Engineer: What surface does the antibody cover on this bacterial PIN domain-containing protein?

The target sequence: MTFTVVYDANVLFPSVLRDVLIRVARMGLNRARWSELILDEVFDSISKKQPGLDANKLARTRKLMCQAVPDCLVETQAIQTLVPALTLPDPDDRHVLAAAILAGAQVIVTTNLKDFPPDELTKFRIEAKHPDAFLQDIYHLDGALMHQAVSEAAAAYKNPPMTVGELVEHLDSKGLPISASLLRR

The starting Fv: VH: QVQLVQSGPEVKKPGASVKVSCKASGYFFYRSDISWVRQAPGQGLEWLGWIKVSKGTTNYAQKFQGRVTMTTDTSTSTASMELRSLRSDDTAVYYCARSRLLGKFLRDGGFNGRLDPWGQGTLVTVSS VL: DIQMTQSPVSLSASVGDRVTITCRASQSIGNNLNWYQQKPGRAPKLLIYYALTRQTGGPSRFSGRGSETEFSLTISSLQPEDFATYYCQQDKNGRLTFGQGTKLEIK

Predicted complex (target, then binder):
Amino acid sequence: MTFTVVYDANVLFPSVLRDVLIRVARMGLNRARWSELILDEVFDSISKKQPGLDANKLARTRKLMCQAVPDCLVETQAIQTLVPALTLPDPDDRHVLAAAILAGAQVIVTTNLKDFPPDELTKFRIEAKHPDAFLQDIYHLDGALMHQAVSEAAAAYKNPPMTVGELVEHLDSKGLPISASLLRR
Amino acid sequence: QVQLVQSGPEVKKPGASVKVSCKASGYFFYRSDISWVRQAPGQGLEWLGWIKVSKGTTNYAQKFQGRVTMTTDTSTSTASMELRSLRSDDTAVYYCARSRLLGKFLRDGGFNGRLDPWGQGTLVTVSS
Amino acid sequence: DIQMTQSPVSLSASVGDRVTITCRASQSIGNNLNWYQQKPGRAPKLLIYYALTRQTGGPSRFSGRGSETEFSLTISSLQPEDFATYYCQQDKNGRLTFGQGTKLEIK
């Protein structure tokens, strides 16, 4: 059974993690969903972090993400309509929960677990998971496809190219030590 | 199209209050901050404060603390600013302007004070 | 509050000139600096944000430089429609402050 998941902005912002998450979805290990609101947060945040980046390149990256995962977008107007009915510790995160409800998702993948408490999520049968825990589940579903996703992500880097080992160590350094340990095997 | 449309001009006497409204369209109002900025005739821009629409929390410039109240009505996508105890030097064009939210995962907590778009402005004249 | 000081207060220039407006912060603000253009009788318009990034659809002749405390806005070849007042604005600490403005007049 393939789970439907929503990726929060904080897991799509780091480029390496984003690429791995999209590739595991493209390989059919999960159905990935997000929204224009999530993408707005991602790309506005990239612009803040790396000023002077070409806006056309960022817009192209955004389009390629949506092309890579067909049916990824949860409709913005439906999200906006649902948000006022939801309660979370941070009201600014409600659009992510709304997207997950509308997508029929079982999981929200996020580093911000404290703002998605089980008390608020279990009534919708949704769980928030850290990306390390999520990728651990993906590895146990099909470790060979997981290794393939990581190999393809590493191979996509040019000048200089990134090895699989370098990508794995990057994941470890970014708070994914269990996923990195599994991928070293 | 993202727009902020403000209420019409006001003429007030010293000691009165004024409430200026700002109706948003074309974007997700719940995920924005609305700033209020004024410009007295021939003068520069002066920030009065902002309101975070999702939370209703405010941050007022110290000069206006105690005299200004900012509110939102999410059912109508409208922000409002009330300035009390008006004086002649409060005569100005009052603008609303939007900031989009950044990710909290950024080093500085994700604050974004860049203002785009601006409303058309509301002239408030305070005369005795 | 963080004070923003613009220089010059006003200037006159001819079409085709290269124009630079500077902005100094009273303390380090990193890249938390925005530039606005305001034409008479109109609301300000965002030109540059995060010190360096040109707003989508903005003319390429506008560019920003600087970080921390020293910033500039350059117009590489002045056009007649660039007659306006220009403001810098910091947004570092959740409180906004504007420079006093630079009025650009075209000869």
């Amino acid at each position: 059974m393939t789970f439907t998941v929503v990726y929060d902005a904080n897991v799509l912002f780091p480029s390496v993690l984003r690429d791995v998450l999209i590739r595991v979805a493209r390989m059919g290990l999960n159905r990935a969903r997000w929204s224009e609101l999530i993408l707005d947060e991602v790309f506005d945040s990239i612009s803040k972090k790396q000023p002077g980046l070409d806006a056309n390149k960022l817009a192209r990256t955004r389009k390629l993400m949506c092309q890579a995962v067909p049916d990824c977008l949860v409709e913005t107007q439906a999200i906006q309509t649902l948000v006022p009915a939801l309660t979370l510790p941070d009201p600014d995160d409600r659009h992510v929960l709304a997207a997950a409800i509308l997508a029929g998702a079982q999981v929200i993948v996020t580093t911000n677990l404290k703002d998605f408490p089980p008390d608020e999520l279990t009534k919708f049968r949704i769980e928030a998971k850290h990306p390390d825990a999520f990728l651990q589940d993906i590895y146990h579903l099909d470790g060979a496809l997981m290794h393939q996703a990581v190999s393809e992500a590493a191979a996509a880097y040019k000048n200089p190219p990134m090895t699989v080992g370098e990508l794995v160590e990057h994941l470890d350094s970014k708070g994914l030590p269990i996923s990195a340990s599994l991928l070293r095997r | 199209q993202v727009q902020l449309v403000q209420s019409g001009p006001e003429v007030k006497k010293p000691g009165a209050s004024v409430k200026v409204s700002c109706k948003a369209s074309g974007y997700f109002f719940y995920r924005s901050d609305i700033s209020w900025v004024r410009q007295a005739p021939g003068q520069g821009l002066e920030w009065l404060g902002w309101i975070k629409v999702s939370k209703g929390t405010t941050n007022y410039a110290q000069k206006f603390q105690g005299r200004v109240t900012m509110t939102t009505d999410t059912s109508t996508s409208t922000a409002s600013m009330e300035l009390r105890s008006l004086r002649s030097d409060d005569t100005a064009v009052y603008y609303c302007a939007r900031s989009r939210l950044l990710g909290k995962f950024l080093r500085d907590g994700g604050f974004n004070g860049r203002l785009d778009p601006w409303g058309q402005g509301t002239l408030v004249t305070v005369s005795s | 509050d963080i004070q923003m000081t613009q220089s010059p207060v006003s200037l006159s220039a001819s079409v085709g000139d290269r124009v630079t407006i500077t902005c100094r912060a009273s303390q380090s603000i990193g890249n938390n600096l925005n530039w606005y253009q305001q034409k008479p009788g109109r609301a300000p318009k965002l030109l540059i944000y995060y010190a360096l990034t040109r707003q989508t659809g903005g003319p390429s002749r506008f560019s920003g430089r600087g970080s921390e405390t020293e910033f500039s806005l350059t117009i590489s070849s002045l056009q007649p429609e660039d007659f306006a007042t220009y403001y810098c604005q910091q947004d570092k600490n959740g409180r906004l402050t504007f420079g006093q403005g630079t009025k650009l007049e075209i000869k």

Analyst: A mostly helical surface, rich in acidic side chains, with nonpolar patches and bordering loops. All structures and outcomes here are model predictions, with no measurement behind them. Numbering runs sequentially along each chain.

CDR-H3 covers target F13, the helix from D40 to K48 and the acidic stretch around D92. CDR-H1 reaches target L37, V83 and H95, CDR-H2 meets target D90 to D92, and VL sits by target K48 and P51.

Engineer: How does VH S54W + VH L102H fare?

Analyst: It ranks far worse than the start. VH S54 originally hydrogen-bonds to target D92, while VH L102 rests against target D44 and K48. The rings may fit poorly, but the mutant cannot be placed reliably, so its contacts are unknown.

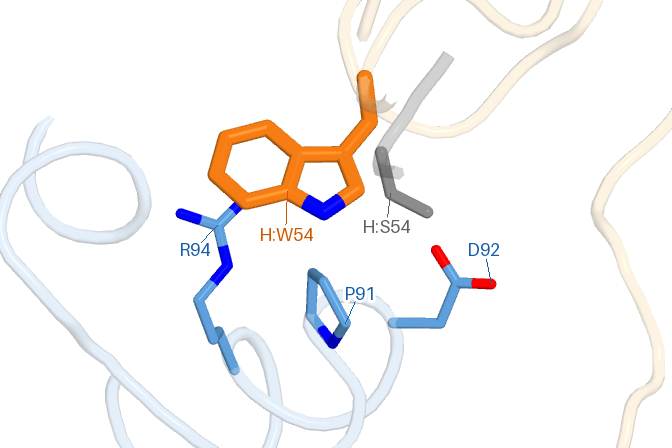
VH S54W near target P91, D92 and R94, with the old side chain gray, the new one orange and target residues blue. Only one of the repeated predictions is pictured each time, with dashes for its possible hydrogen bonds; some don't hold up in repeat predictions, and the text doesn't count them.

Engineer: And VH Y27W + VL N32R?

Analyst: Far worse too. VH Y27 only grazes target Q80, whereas VL N32 hydrogen-bonds to target K48. Arginine could repel that lysine, though there is no dependable pose to confirm it.

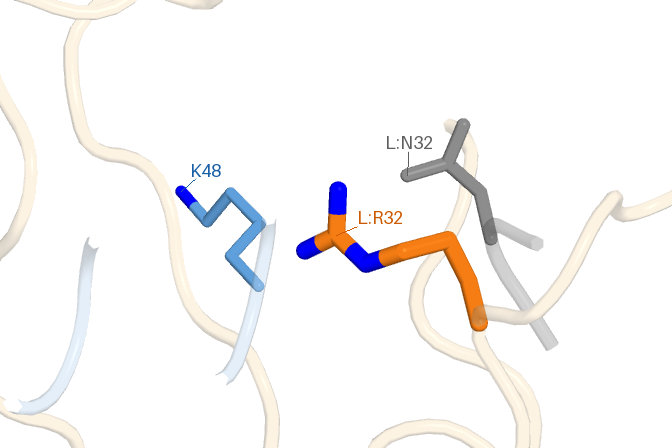
VL N32R beside target K48.

Engineer: What about VH F28Q + VL L52W + VL T53S?

Analyst: This mutant ranks far worse, and its placement is uncertain. In the start, VH F28 lies against target L37, Q80 and V83, VL L52 meets target P51, and VL T53 hydrogen-bonds to the target G52 backbone. Glutamine may cover the first patch poorly, but any of these changes could be responsible.

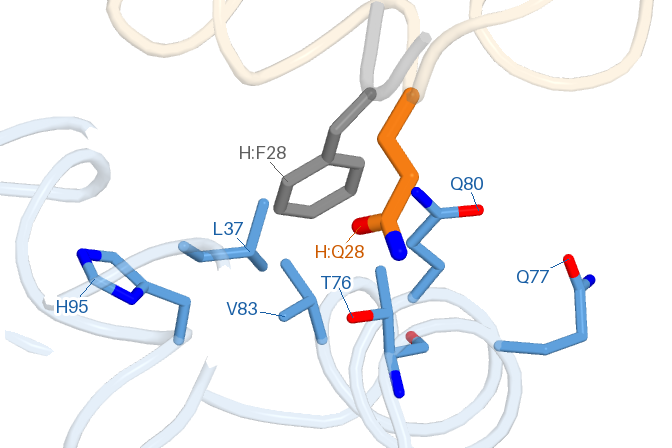
VH F28Q, overlaid on the earlier pose, near target L37, Q80 and V83.

Engineer: What happens with VH Y30H + VH R100N + VH F105I?

Analyst: It ranks far worse. VH Y30 normally touches target P84, VH R100 forms salt bridges with target D40 and D44, and VH F105 nestles against target A9, N10, F13 and S45. Isoleucine might underfill that site, but no trustworthy pose emerges.

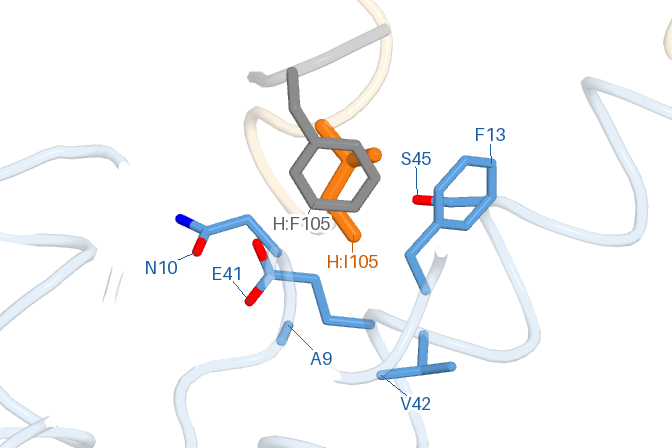
VH F105I among target A9, N10, F13 and S45.

Engineer: And VH R100Y + VH G103H + VL N32E?

Analyst: Again far worse. VH Y100 merely leans on target D44, without arginine's salt bridges. VH H103 touches target E41 in place of glycine's backbone hydrogen bond to target S45, and VH K55 loses its salt bridge to target D90. VL E32 turns a hydrogen bond with target K48 into a salt bridge, apparently too little compensation.

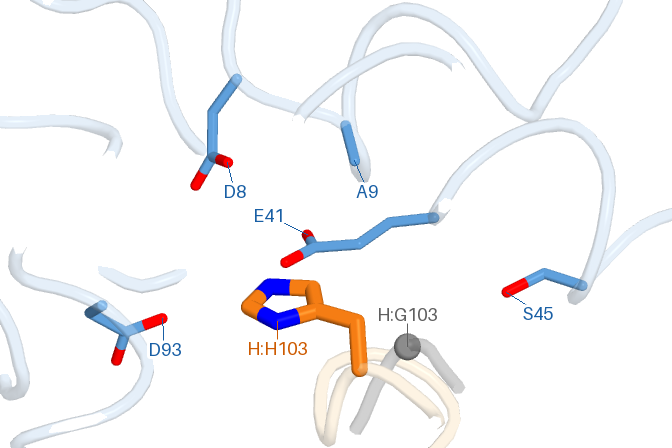
VH G103H near target E41 and S45.

Engineer: How does VH G103N + VL N31Q compare?

Analyst: It ranks worse. VH N103 gives up the backbone bond to target S45 for contact with E41. VL Q31 stays on target P51 but drops the hydrogen bond to the K48 backbone. VH R100 also loses target D40, and these losses may outweigh a new bond from VL Y50 to target D44.

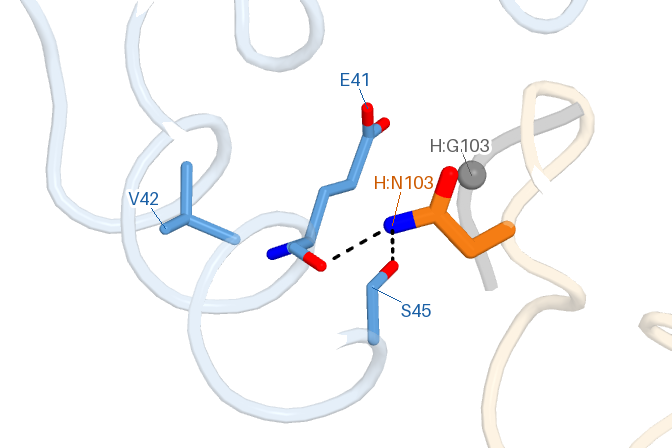
VH G103N beside target E41, V42 and S45.

Engineer: What about VH F105R + VL Y50W?

Analyst: That ranks far worse, with no reliable placement. A charge replaces the ring on target A9 and F13, which plausibly suits those nonpolar residues badly. However, VL Y50 sits against target S47 and K48, and enlarging it could also hurt.

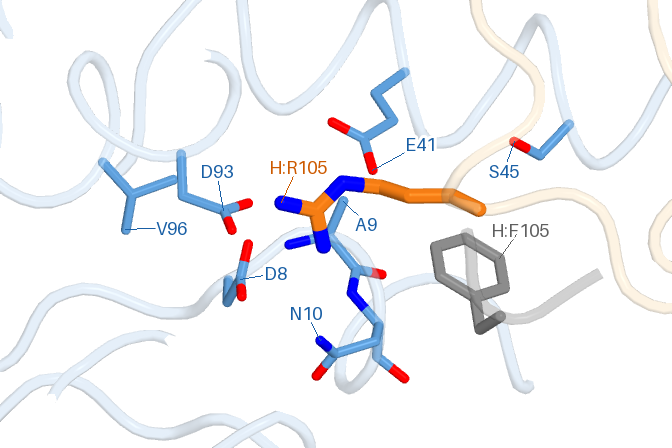
VH F105R, overlaid on the earlier pose, near target A9, N10, E41 and D93.

Engineer: And VH K52H + VH R100P + VH L101I?

Analyst: This ranks better and becomes the running best. VH H52 hydrogen-bonds to target D92, which lysine only brushes, and VH I101 keeps leucine's contact there. VH P100 has no lasting target contact, so arginine's salt bridges are dispensable in this combination. Proline may favor a useful loop shape, as VH L102 and VH F105 now reach target E41, but no single change can take the credit.

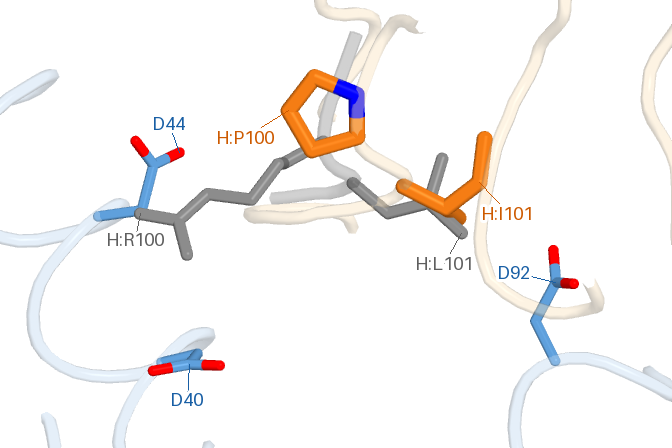
VH R100P + VH L101I near target D40, D44 and D92.

Engineer: On that background, what does VH Y30W + VL Y50E do?

Analyst: It ranks far worse. VH W30 keeps target V83 but trades P84 for H95. VL E50 bonds to the target K48 backbone, losing tyrosine's hydrogen bond to target D44 and its packing against D44 and S47. A carboxylate may be unwelcome so near that aspartate.

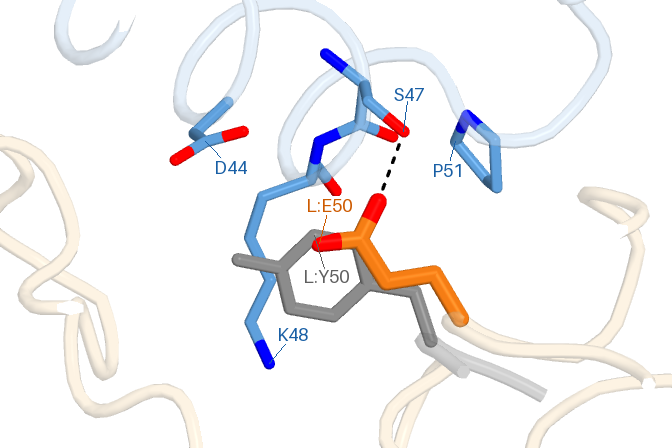
VL Y50E beside target D44, S47 and K48.

Engineer: How about VH F29D + VH R31N?

Analyst: Far worse, and the pose is unresolved. In the running best, VH R31 hydrogen-bonds to target H95, which asparagine may be too short to reach. VH F29 has no consistent target contact, so any harm from aspartate might come through the loop's own fold.

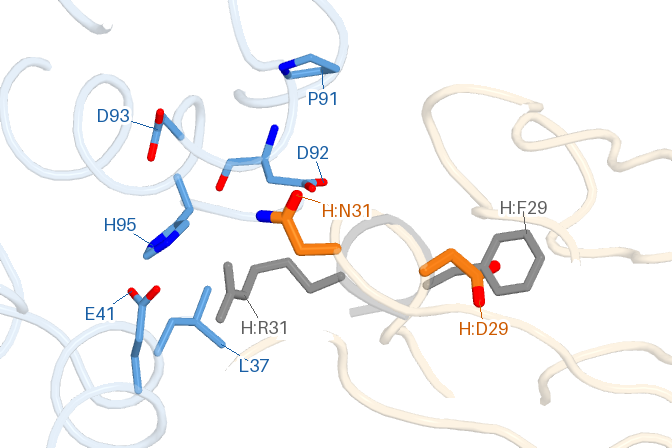
VH F29D + VH R31N, overlaid on the earlier pose, near target E41, D92 and H95.

Engineer: And VH G110D + VH N112D?

Analyst: The pair ranks far worse. Neither original residue engages the target much. VH D110 now grazes target K48 and VH D112 forms a salt bridge with it, but VL N31 loses its bond to that lysine's backbone. VH I101 and VH L102 also leave target D92 and E41, respectively, suggesting that the added acids disturb the loop's seating.

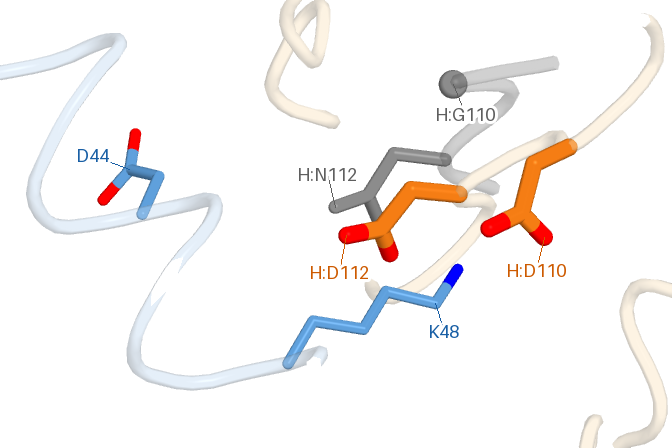
VH G110D + VH N112D near target D44 and K48.

Engineer: Where does VH F28H + VL Y49N land?

Analyst: It ranks far worse. VH H28 hydrogen-bonds to target Q80 and touches L37 and T76, but loses phenylalanine's contact with V83. The VL framework change removes a faint touch on target D44, and neighboring VL Y50 loses its bond to that residue. Either poorer nonpolar coverage or less support for VL Y50 could matter.

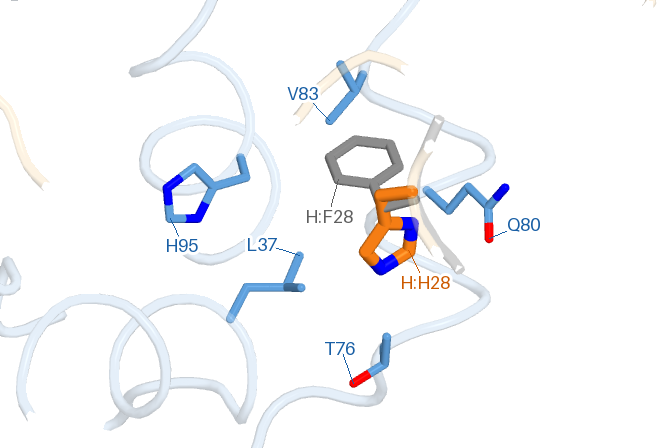
VH F28H among target L37, T76, Q80 and V83.

Engineer: What about VH D33Y + VH G103N?

Analyst: It ranks better, and both changes carry forward. VH N103 hydrogen-bonds to target D44, where glycine only skims E41 and S45. VH position 33 makes no steady contact before or after, though removing an acid might help near this acidic surface. VH G103N also appears in an earlier mutant that ranks worse, so its value may depend on context, or the accompanying changes may decide.

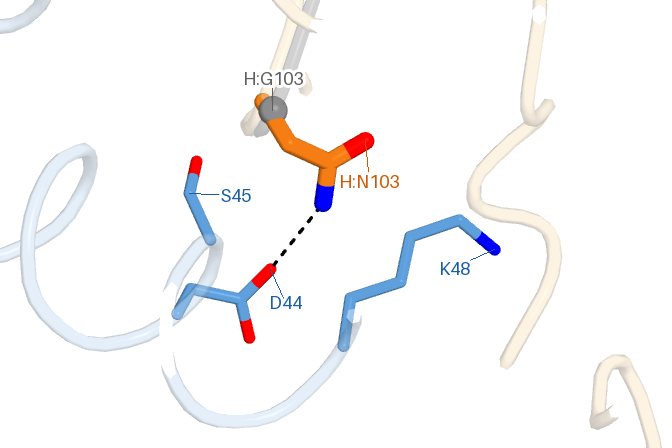
VH G103N beside target D44, S45 and K48.

Engineer: And VH R31H + VH K55H + VH N103L?

Analyst: This one ranks far worse. VH H31 replaces arginine's salt bridge to target E41 with a hydrogen bond and loses the target D92 backbone. VH H55 keeps target P91 and bonds to D90. VH L103 abandons target D44 for A9, N10, F13 and S45, where it may compete with VH F105.

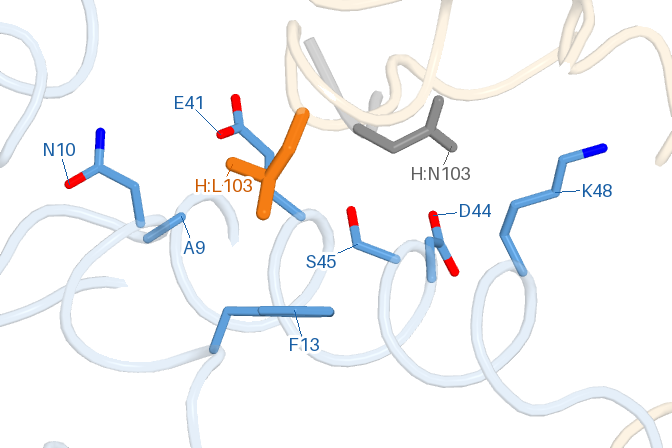
VH N103L near target A9, N10, F13, D44 and S45.

Engineer: How does VH S54V + VH F105Y do?

Analyst: Worse than the running best. VH V54 retains contact with target P91 but lacks the hydroxyl for serine's current bond to target R94. VH Y105 leaves the target A9 and F13 patch to touch N112 and hydrogen-bond to D115. Its hydroxyl may draw the ring away from a more suitable seat.

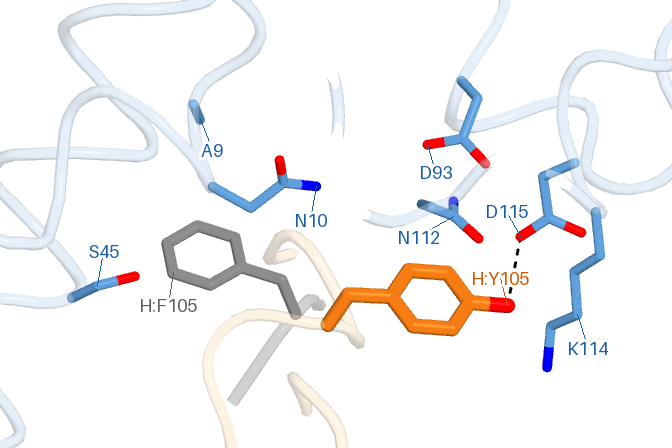
VH F105Y with target A9, N10, N112 and D115.

Engineer: What happens with VH G109N + VL N31Y?

Analyst: The mutant ranks better and takes over as the running best. Where glycine has no stable contact, VH N109 lies against target K48 and makes a backbone hydrogen bond to it. VL Y31 exchanges a bond to that lysine's backbone for contact with target P51, and aromatic rings often pair well with proline. VH K55 also regains its salt bridge to target D90. Together these may offset the hydrogen bonds lost by VL N32 and VL T53.

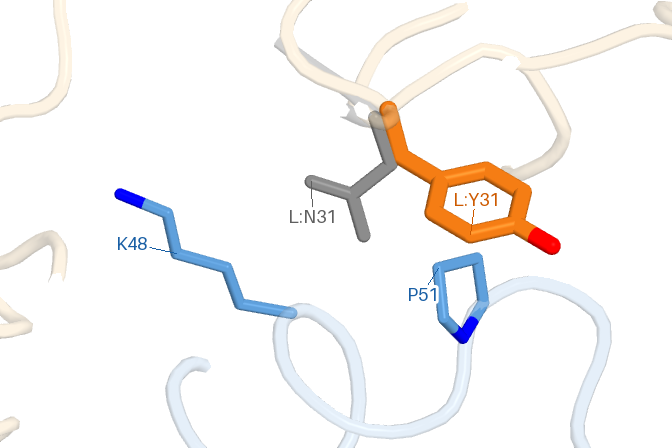
VL N31Y beside target K48 and P51.

Engineer: And VH S54A + VH R114Y?

Analyst: It ranks far worse. VH A54 stays against target P91 without the bond to R94, and VH Y114 offers target D44 a hydrogen bond instead of a salt bridge. VH K55 loses target D90 as well, so reduced charge pairing is a plausible cause.

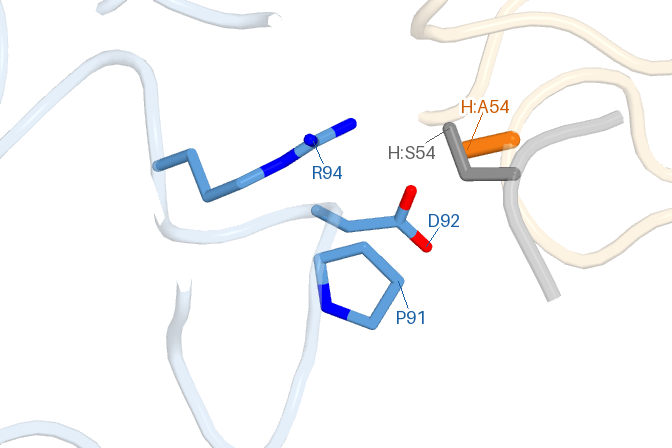
VH S54A near target P91, D92 and R94.

Engineer: Which design is best overall?

Analyst: The one carrying VH D33Y + VH K52H + VH R100P + VH L101I + VH G103N + VH G109N + VL N31Y. It ranks far better than the start, with a confidently predicted interface.

Its sequence: VH: QVQLVQSGPEVKKPGASVKVSCKASGYFFYRSYISWVRQAPGQGLEWLGWIHVSKGTTNYAQKFQGRVTMTTDTSTSTASMELRSLRSDDTAVYYCARSPILNKFLRDNGFNGRLDPWGQGTLVTVSS VL: DIQMTQSPVSLSASVGDRVTITCRASQSIGYNLNWYQQKPGRAPKLLIYYALTRQTGGPSRFSGRGSETEFSLTISSLQPEDFATYYCQQDKNGRLTFGQGTKLEIK

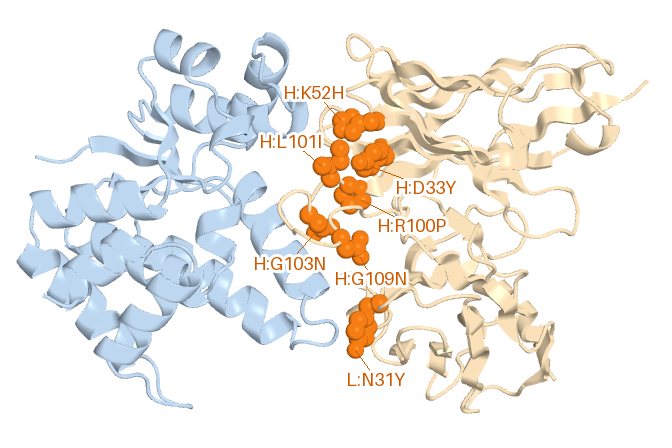
The whole final complex, with the target pale blue, the binder pale orange and side chains that differ from the start as orange spheres.

Engineer: What does this target want from a binder?

Analyst: The predictions favor nonpolar anchors surrounded by partners for the target's acids, although grouped changes leave each position's share uncertain. The anchors are VH F105 and VH L106 around target F13, VH F28 on target L37 and V83, and VL Y31 and VL Y50 by target P51.

Positive side chains suit VH R31, facing target E41, VH R114, facing target D44, and VH K55 and VH K104, around target D90. Neutral hydrogen-bonding residues fill in: VH H52 to target D92, VH S54 to target R94, VH N103 and VL Y50 to target D44, and VH N109 at target K48.

The predictions argue against replacing the anchoring phenylalanines, removing the small hydroxyl side chain at VH 54, or adding acids near target D44 and K48, even when they gain a salt bridge.